# Fitting a Minibinder to a Charged Surface

How does a small protein grip a surface where charged side chains crowd around hydrophobic ones? Covering nonpolar groups is favorable, but stripping water from a charge is costly unless a partner replaces it. Our target, an HxlR-family transcriptional regulator from Chryseobacterium, poses this problem to an 88-residue minibinder.

Target: MKENECPLYSSKIMLSIGDALEAVNGKWRIKIIAALLDEPKRFKQISNLIDGITDRMLSIELKKLEINLLVQRTSKYSSQAEYELTDHGRSLKPLIMELMNWGKLHREKVIGKQEVL

Starting binder: MKLILVIIFMMTDGSVKEFRIDVNNVDSLVVREAESAKEVVKEYEETSVIVNVDDEDPKVSKAEDKVFSSVSEDDYDSVYDLFAVVED

This is the structural model for those sequences.
Amino acid sequence: MKENECPLYSSKIMLSIGDALEAVNGKWRIKIIAALLDEPKRFKQISNLIDGITDRMLSIELKKLEINLLVQRTSKYSSQAEYELTDHGRSLKPLIMELMNWGKLHREKVIGKQEVL
Amino acid sequence: MKLILVIIFMMTDGSVKEFRIDVNNVDSLVVREAESAKEVVKEYEETSVIVNVDDEDPKVSKAEDKVFSSVSEDDYDSVYDLFAVVED
């Protein structure tokens, strides 16, 4: 009964979407990547930029991002390291920009126009 | 067999501190200083079975809370690494 009419809905496409979600899924990961788009940052700099994240959660999320090859540590300081996006992590910039744009439209649709700072 | 949570802090004074805690016994918390965070991890990699912890496990979360409550946020620059080892 069912046809394979559109390759966009193939099991391969769904696997690819699943892989992407697994890499960036969660409350904090996209925000952490966004915080690193402009320059490398120290741990506390990242923690201070993301409202509501704890150092415990940040350490856990950074480890997951490192495992997924999206973030790496620099060697700028012997006792302090900065975190930076890998080339793979930086390739997420267009996705993050589109997510931000869609989020603005979604908020207007659901809540109405607001000036939020 | 014990599941030991290990958390390594880079302290503001330049020291490195390793916190160890048995996930099933939060009163087991031990702190020691190390010369190098990288060498601490390397030693565990060479001598122990390192596992990733399930942060949704209430026992792991409680152990993590015990460690983070024992140190002031002002006293460390970063959490270098957080993992578990199986001992015994």

Initially, the binder's second helix lies against target Asp55 and Arg56, a loop meets target Lys44, and the fourth strand passes target Phe43, Ser59, Lys63 and Arg73. Each mutant faces the incumbent, the best design so far. All structures and outcomes here are computed, and none has been tested experimentally.

## D65P+F68Y

True or false: D65P+F68Y and the starting design bind about equally?

Prediction: False; the mutant binds far worse.

Binder Asp65 ordinarily forms a salt bridge with target Arg56, while Phe68 rests against target Asp55 and Arg56. The mutant cannot be placed reliably. Proline removes the charge and may distort the helix.

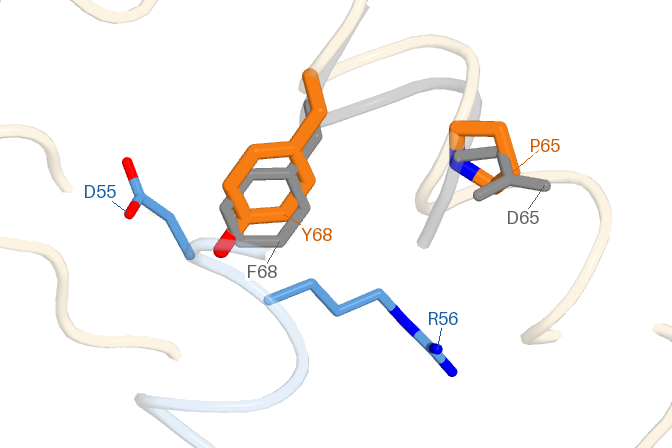
F68Y and D65P near target Asp55 and Arg56, with old side chains gray, new ones orange and target residues blue. These views use one predicted model apiece and draw its polar contacts as dashes; the text follows the consensus of the predictions, so the two can differ.

## F68Y+L82F

Does F68Y+L82F outperform the incumbent?

Prediction: No, it underperforms.

Binder Tyr68 keeps phenylalanine's contacts, but binder position 82 loses its backbone hydrogen bond to target Lys63. The fourth strand also loses hydrogen bonds to target Gln80 and Arg73, suggesting that it shifts.

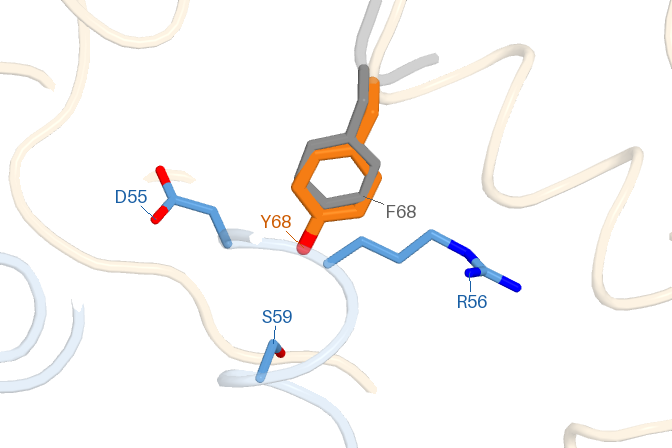
F68Y beside target Asp55, Arg56 and Ser59.

## D55K+L82V

Would D55K+L82V change binding?

Prediction: Yes, it becomes much weaker.

The incumbent's loop residue Asp55 touches target Ile60, and its Leu82 backbone bonds to target Lys63. No dependable arrangement survives the swaps. Added positive charge may be unwelcome near the target's lysines.

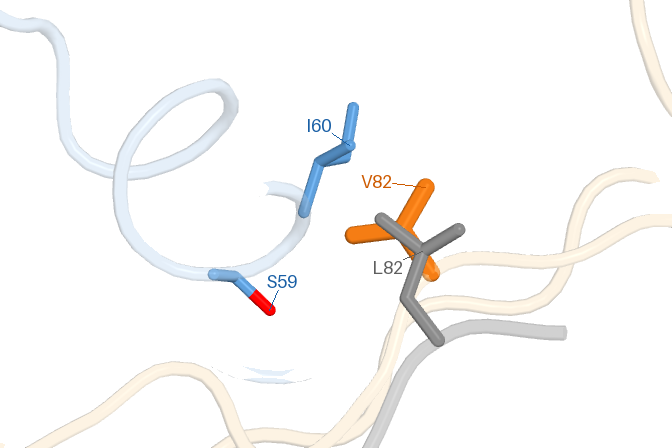
L82V beside target Ser59 and Ile60.

## N52W+D55L+V79Y

Does N52W+D55L+V79Y hurt binding?

Prediction: Yes, severely.

Binder Asn52 has no steady partner, binder Asp55 meets target Ile60, and binder Val79 nestles against target Phe43 and Ser59. Tyrosine may overfill that last spot, though the mutant's placement is too uncertain to tell.

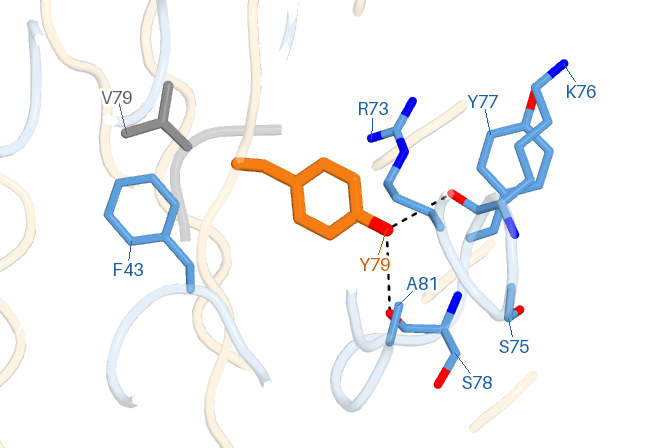
V79Y with target Phe43, Arg73 and Tyr77.

## M10Y+T12N+S78D

M10Y+T12N+S78D binds about as well as the incumbent: true or false?

Prediction: False; it binds better.

Binder Ser78 merely touches target Phe43. Aspartate keeps that contact and adds a salt bridge to target Arg73 and a hydrogen bond to target Tyr83, plausibly repaying its loss of water. On the binder's first strand, Tyr10 extends methionine's contact with target Ser79 to target Ser78, while binder Asn12 stays unengaged. All three swaps carry forward.

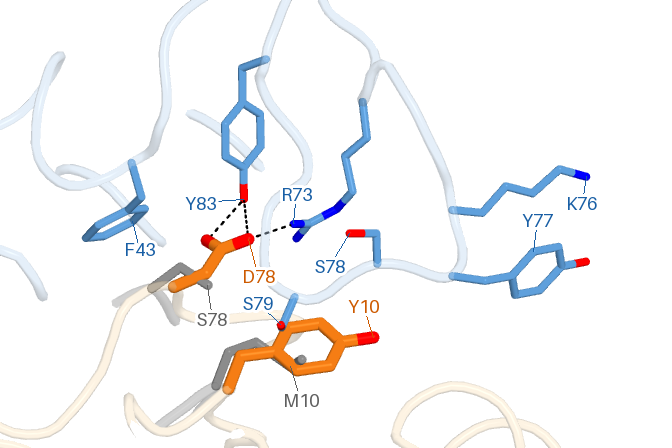
S78D and M10Y with target Phe43, Arg73, Ser78, Ser79 and Tyr83.

## Y10R+E73G+V79A+L82F

Is it fair to say that Y10R+E73G+V79A+L82F beats the new incumbent?

Prediction: No, it binds worse.

Binder Arg10 only grazes the target loop that tyrosine covers. Binder Ala79 still meets target Phe43, but its backbone bond moves from target Arg73 to target Ser59. Binder Gly73 retains a backbone bond to target Lys44, and binder Phe82 settles against target Ser59 and Ile60, apparently without compensating.

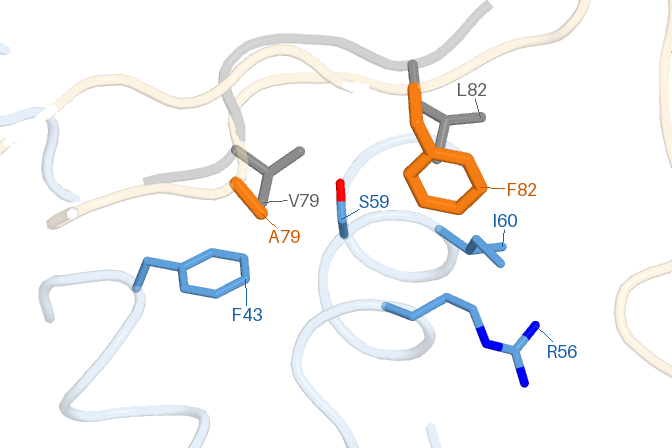
V79A and L82F with target Phe43, Ser59 and Ile60.

## E64N+E73L+F83V

Would E64N+E73L+F83V bind any differently?

Prediction: Yes, far more weakly.

Binder Asn64 touches target Arg56 without glutamate's salt bridge. Binder Leu73 removes a repulsion with target Asp55, and binder position 83 remains idle. The fourth strand loses two backbone bonds to target Arg73, which probably adds to the cost.

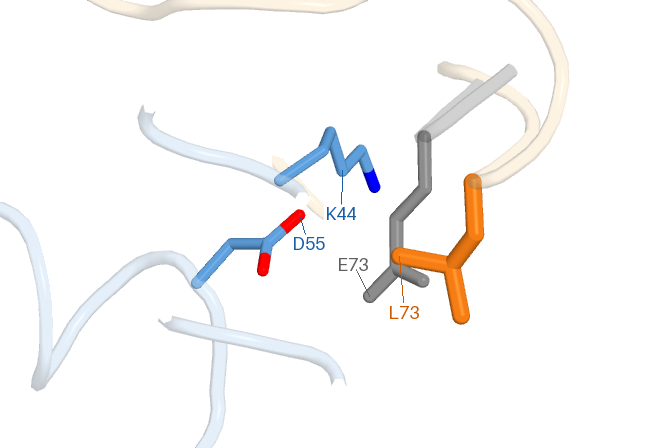
E73L beside target Lys44 and Asp55.

## S61I+E73I+Y76K+D78N

Does S61I+E73I+Y76K+D78N weaken binding?

Prediction: Yes, greatly.

No convincing complex emerges. Binder Ser61 only brushes target Arg56, but binder Glu73 and Tyr76 both engage target Lys44. Lysine at 76 may repel that residue, and neutral asparagine cannot reproduce binder Asp78's salt bridge to target Arg73.

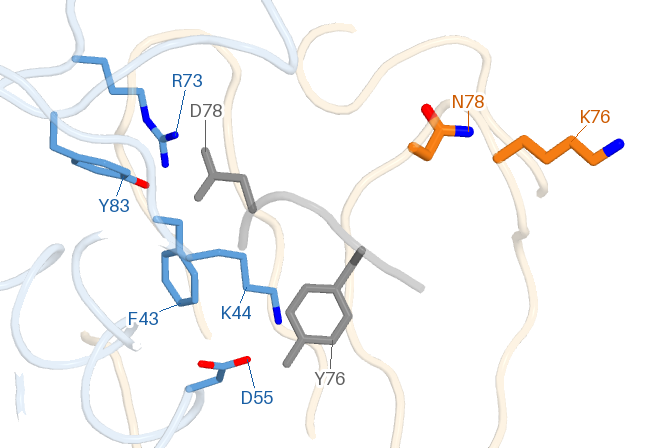
D78N and Y76K laid onto the incumbent's pose, with target Lys44, Asp55, Arg73 and Tyr83.

## F68L+D77K+V79I+D81I

True or false: F68L+D77K+V79I+D81I roughly matches the incumbent?

Prediction: False; it binds far worse.

The binder gives up Phe68's ring against target Arg56 and Asp81's salt bridge to target Lys63. It also enlarges Val79 and puts lysine near target Lys44. Without a trustworthy placement, we cannot apportion blame.

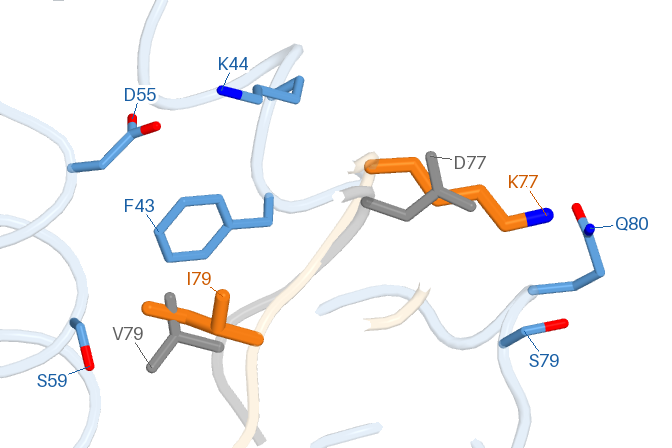
V79I and D77K with target Phe43, Lys44 and Ser59.

## F68L+Y76W+D77S+Y80G

Does F68L+Y76W+D77S+Y80G outperform the incumbent?

Prediction: No, it falls far short.

Binder Asp77 makes little contact, but binder Phe68 and Tyr76 flank target Asp55, and binder Tyr80 lies against target Arg73. The mutant finds no clear seat. Altering three rings probably disrupts packing, and glycine may loosen the strand.

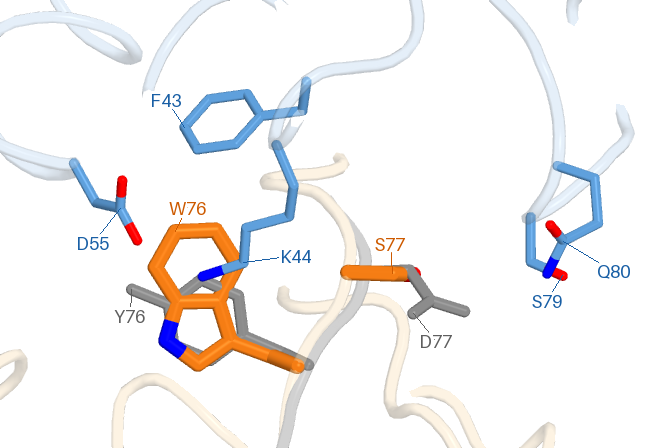
Y76W and D77S laid onto the incumbent's pose, with target Phe43, Lys44 and Asp55.

## E73S+D81L

Would E73S+D81L change binding?

Prediction: Yes, it becomes stronger.

Binder Glu73 holds a negative charge near target Asp55. Serine removes that conflict, keeps the backbone bond to target Lys44 and adds hydrogen bonds to both residues. Binder Leu81 trades aspartate's salt bridge for packing against target Ser59, Ile60 and Lys63, plus a backbone bond to that lysine. A lysine's long hydrocarbon stem can suit a nonpolar neighbor. Some contacts elsewhere disappear, and either swap could drive the gain; both carry forward.

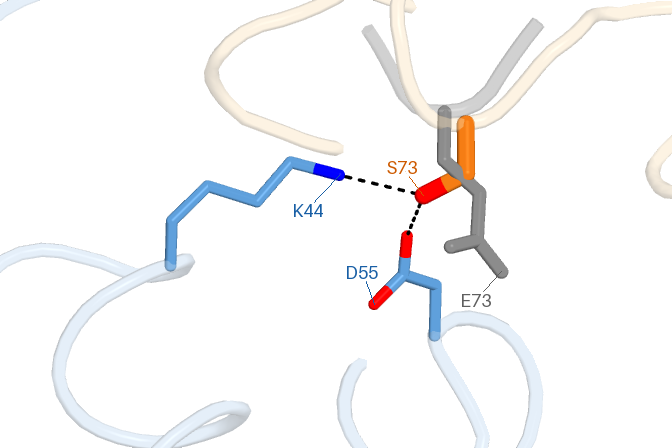
E73S beside target Lys44 and Asp55.

## F68D+D78I

Does F68D+D78I hurt binding?

Prediction: Yes, badly.

Aspartate replaces the binder's ring beside target Asp55, inviting repulsion. Isoleucine cannot supply binder Asp78's polar links to target Arg73 and Tyr83. Either might explain why the mutant lacks a well-defined position.

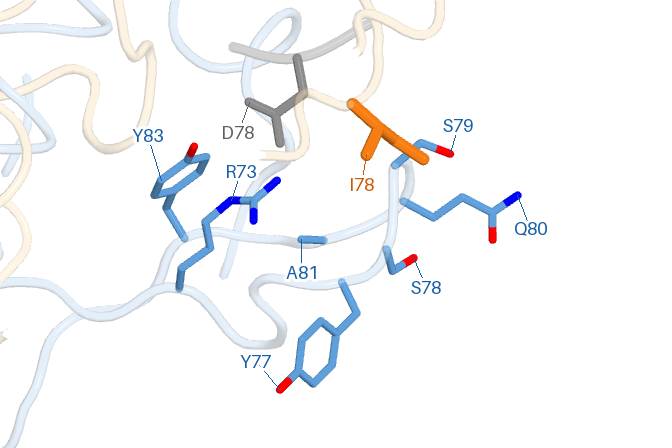
D78I laid onto the incumbent's pose, with target Arg73, Tyr77 and Tyr83.

## K38M+D65W

K38M+D65W and the incumbent bind about equally: true or false?

Prediction: False; the mutant binds much worse.

Lys38, in the binder's first helix, touches target Tyr77, and binder Asp65 pairs with target Arg56. The mutant has no reliable docking arrangement. As with proline at 65, losing the salt bridge is a plausible cause.

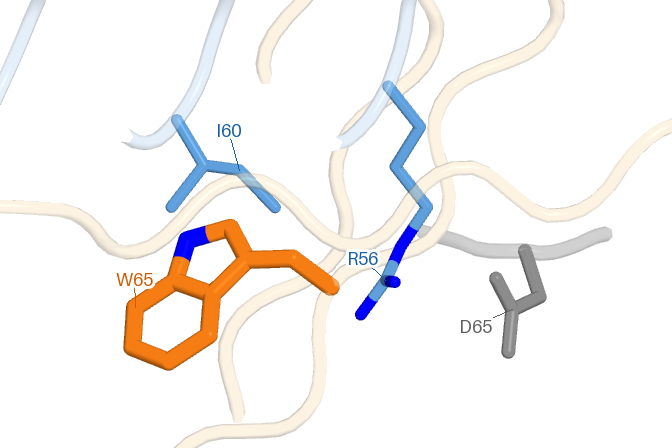
D65W laid onto the incumbent's pose, with target Arg56 and Ile60.

## I50N+E64F+L82F+V85L

Can we say that I50N+E64F+L82F+V85L outperforms the incumbent?

Prediction: Yes, it binds better.

Binder Phe64 exchanges a salt bridge for packing across target Arg56 and Ile60, perhaps offering compensation that asparagine cannot. Binder Phe82 reaches target Tyr77, whereas leucine only skims target Lys63. Binder Tyr10 and Ser48 also gain hydrogen bonds to that tyrosine, as Tyr10 releases target Arg73 and Lys76. Binder Asn50 grazes target Ile67, and binder Leu85 has no steady partner.

All four swaps carry forward. L82F also appears in two losing mutants, so its value may depend on its neighbors.

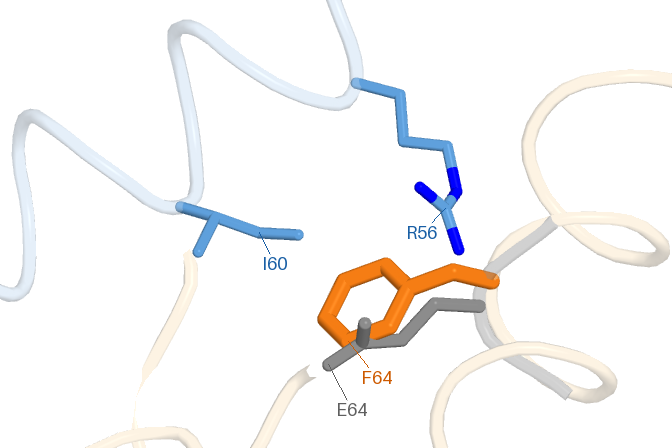
E64F beside target Arg56 and Ile60.

## Y10F+F64Y+L81D

Would Y10F+F64Y+L81D bind any differently?

Prediction: Yes, more weakly.

Binder Phe10 keeps its packing but lacks the hydroxyl to bond with the backbone of target Tyr77. Binder Asp81 gains a hydrogen bond to target Ser59 while surrendering leucine's packing. Binder Tyr64 keeps the same partners, making the other swaps likelier causes.

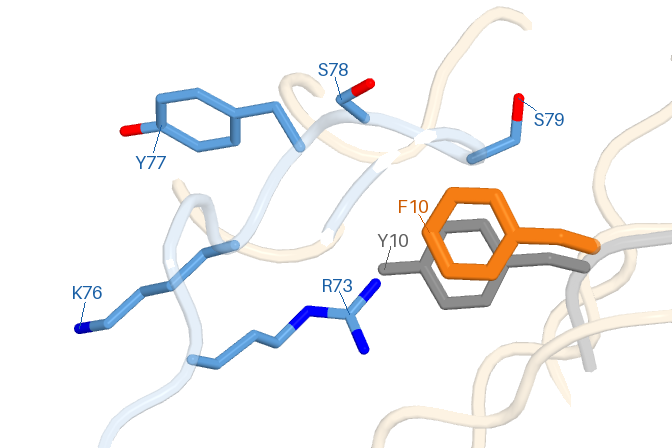
Y10F with target Tyr77, Ser78 and Ser79.

## Y44Q+F68H+L81R

Does Y44Q+F68H+L81R harm binding?

Prediction: Yes, greatly.

Binder Arg81 retains only target Lys63, a like charge, among leucine's partners. Binder His68 loses target Asp55, and binder positions 10, 44 and 48 let go of target Tyr77. The damage seems widely spread.

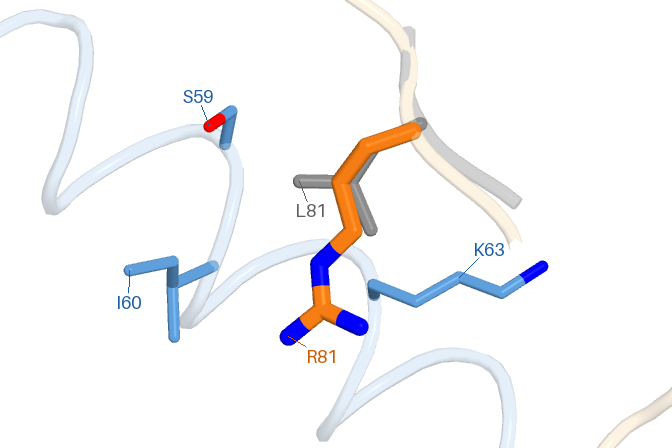
L81R beside target Ser59, Ile60 and Lys63.

## V60I+F82P

True or false: V60I+F82P leaves binding about the same?

Prediction: False; it is far weaker.

Binder position 60 has no steady contact either way. Binder Pro82 gains a backbone bond to target Lys63 but abandons target Tyr77, as do binder Tyr10 and Ser48. Phenylalanine may organize that cluster, or proline may distort the strand.

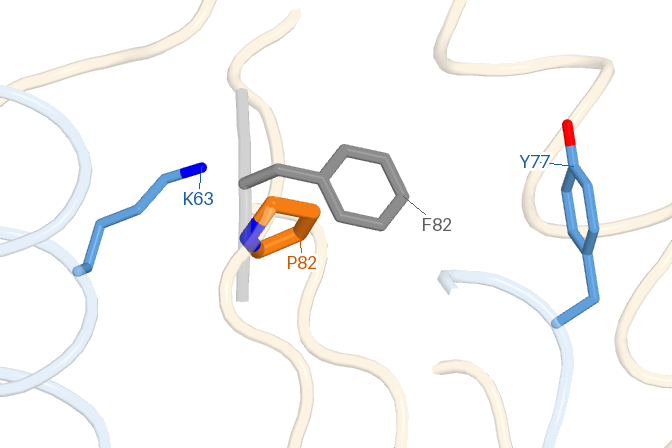
F82P with target Lys63 and Tyr77.

## What this target wants

The best design combines M10Y+T12N+I50N+E64F+E73S+S78D+D81L+L82F+V85L. It is predicted to bind far better than the start, with a confidently modelled interface.

Final binder: MKLILVIIFYMNDGSVKEFRIDVNNVDSLVVREAESAKEVVKEYEETSVNVNVDDEDPKVSKAFDKVFSSVSSDDYDDVYLFFALVED

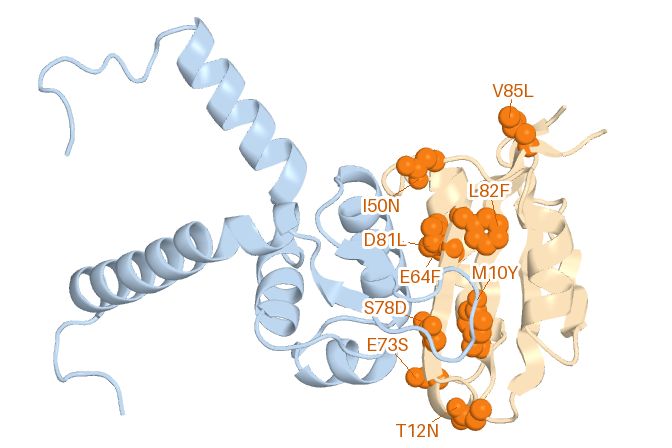
The final complex, with target pale blue, binder pale orange and changed side chains as orange spheres.

Because swaps always come in groups, individual preferences remain inferences. The predictions favor acids paired with arginines: binder Asp65 with target Arg56, and binder Asp78 with target Arg73. They favor nonpolar packing along the target helix, from binder Phe64, Phe68 and Leu81, with compact binder Val79 against target Phe43.

Beside target Lys44 and Asp55, they favor the neutral hydroxyl groups of binder Ser73 and Tyr76. Around target Tyr77, they favor the rings of binder Tyr10, Tyr80 and Phe82.

They disfavor removing the paired acids, replacing binder Phe68 or Tyr76, resizing binder Val79, putting a charge at binder position 81, and introducing proline or glycine into the contacting helix or strand.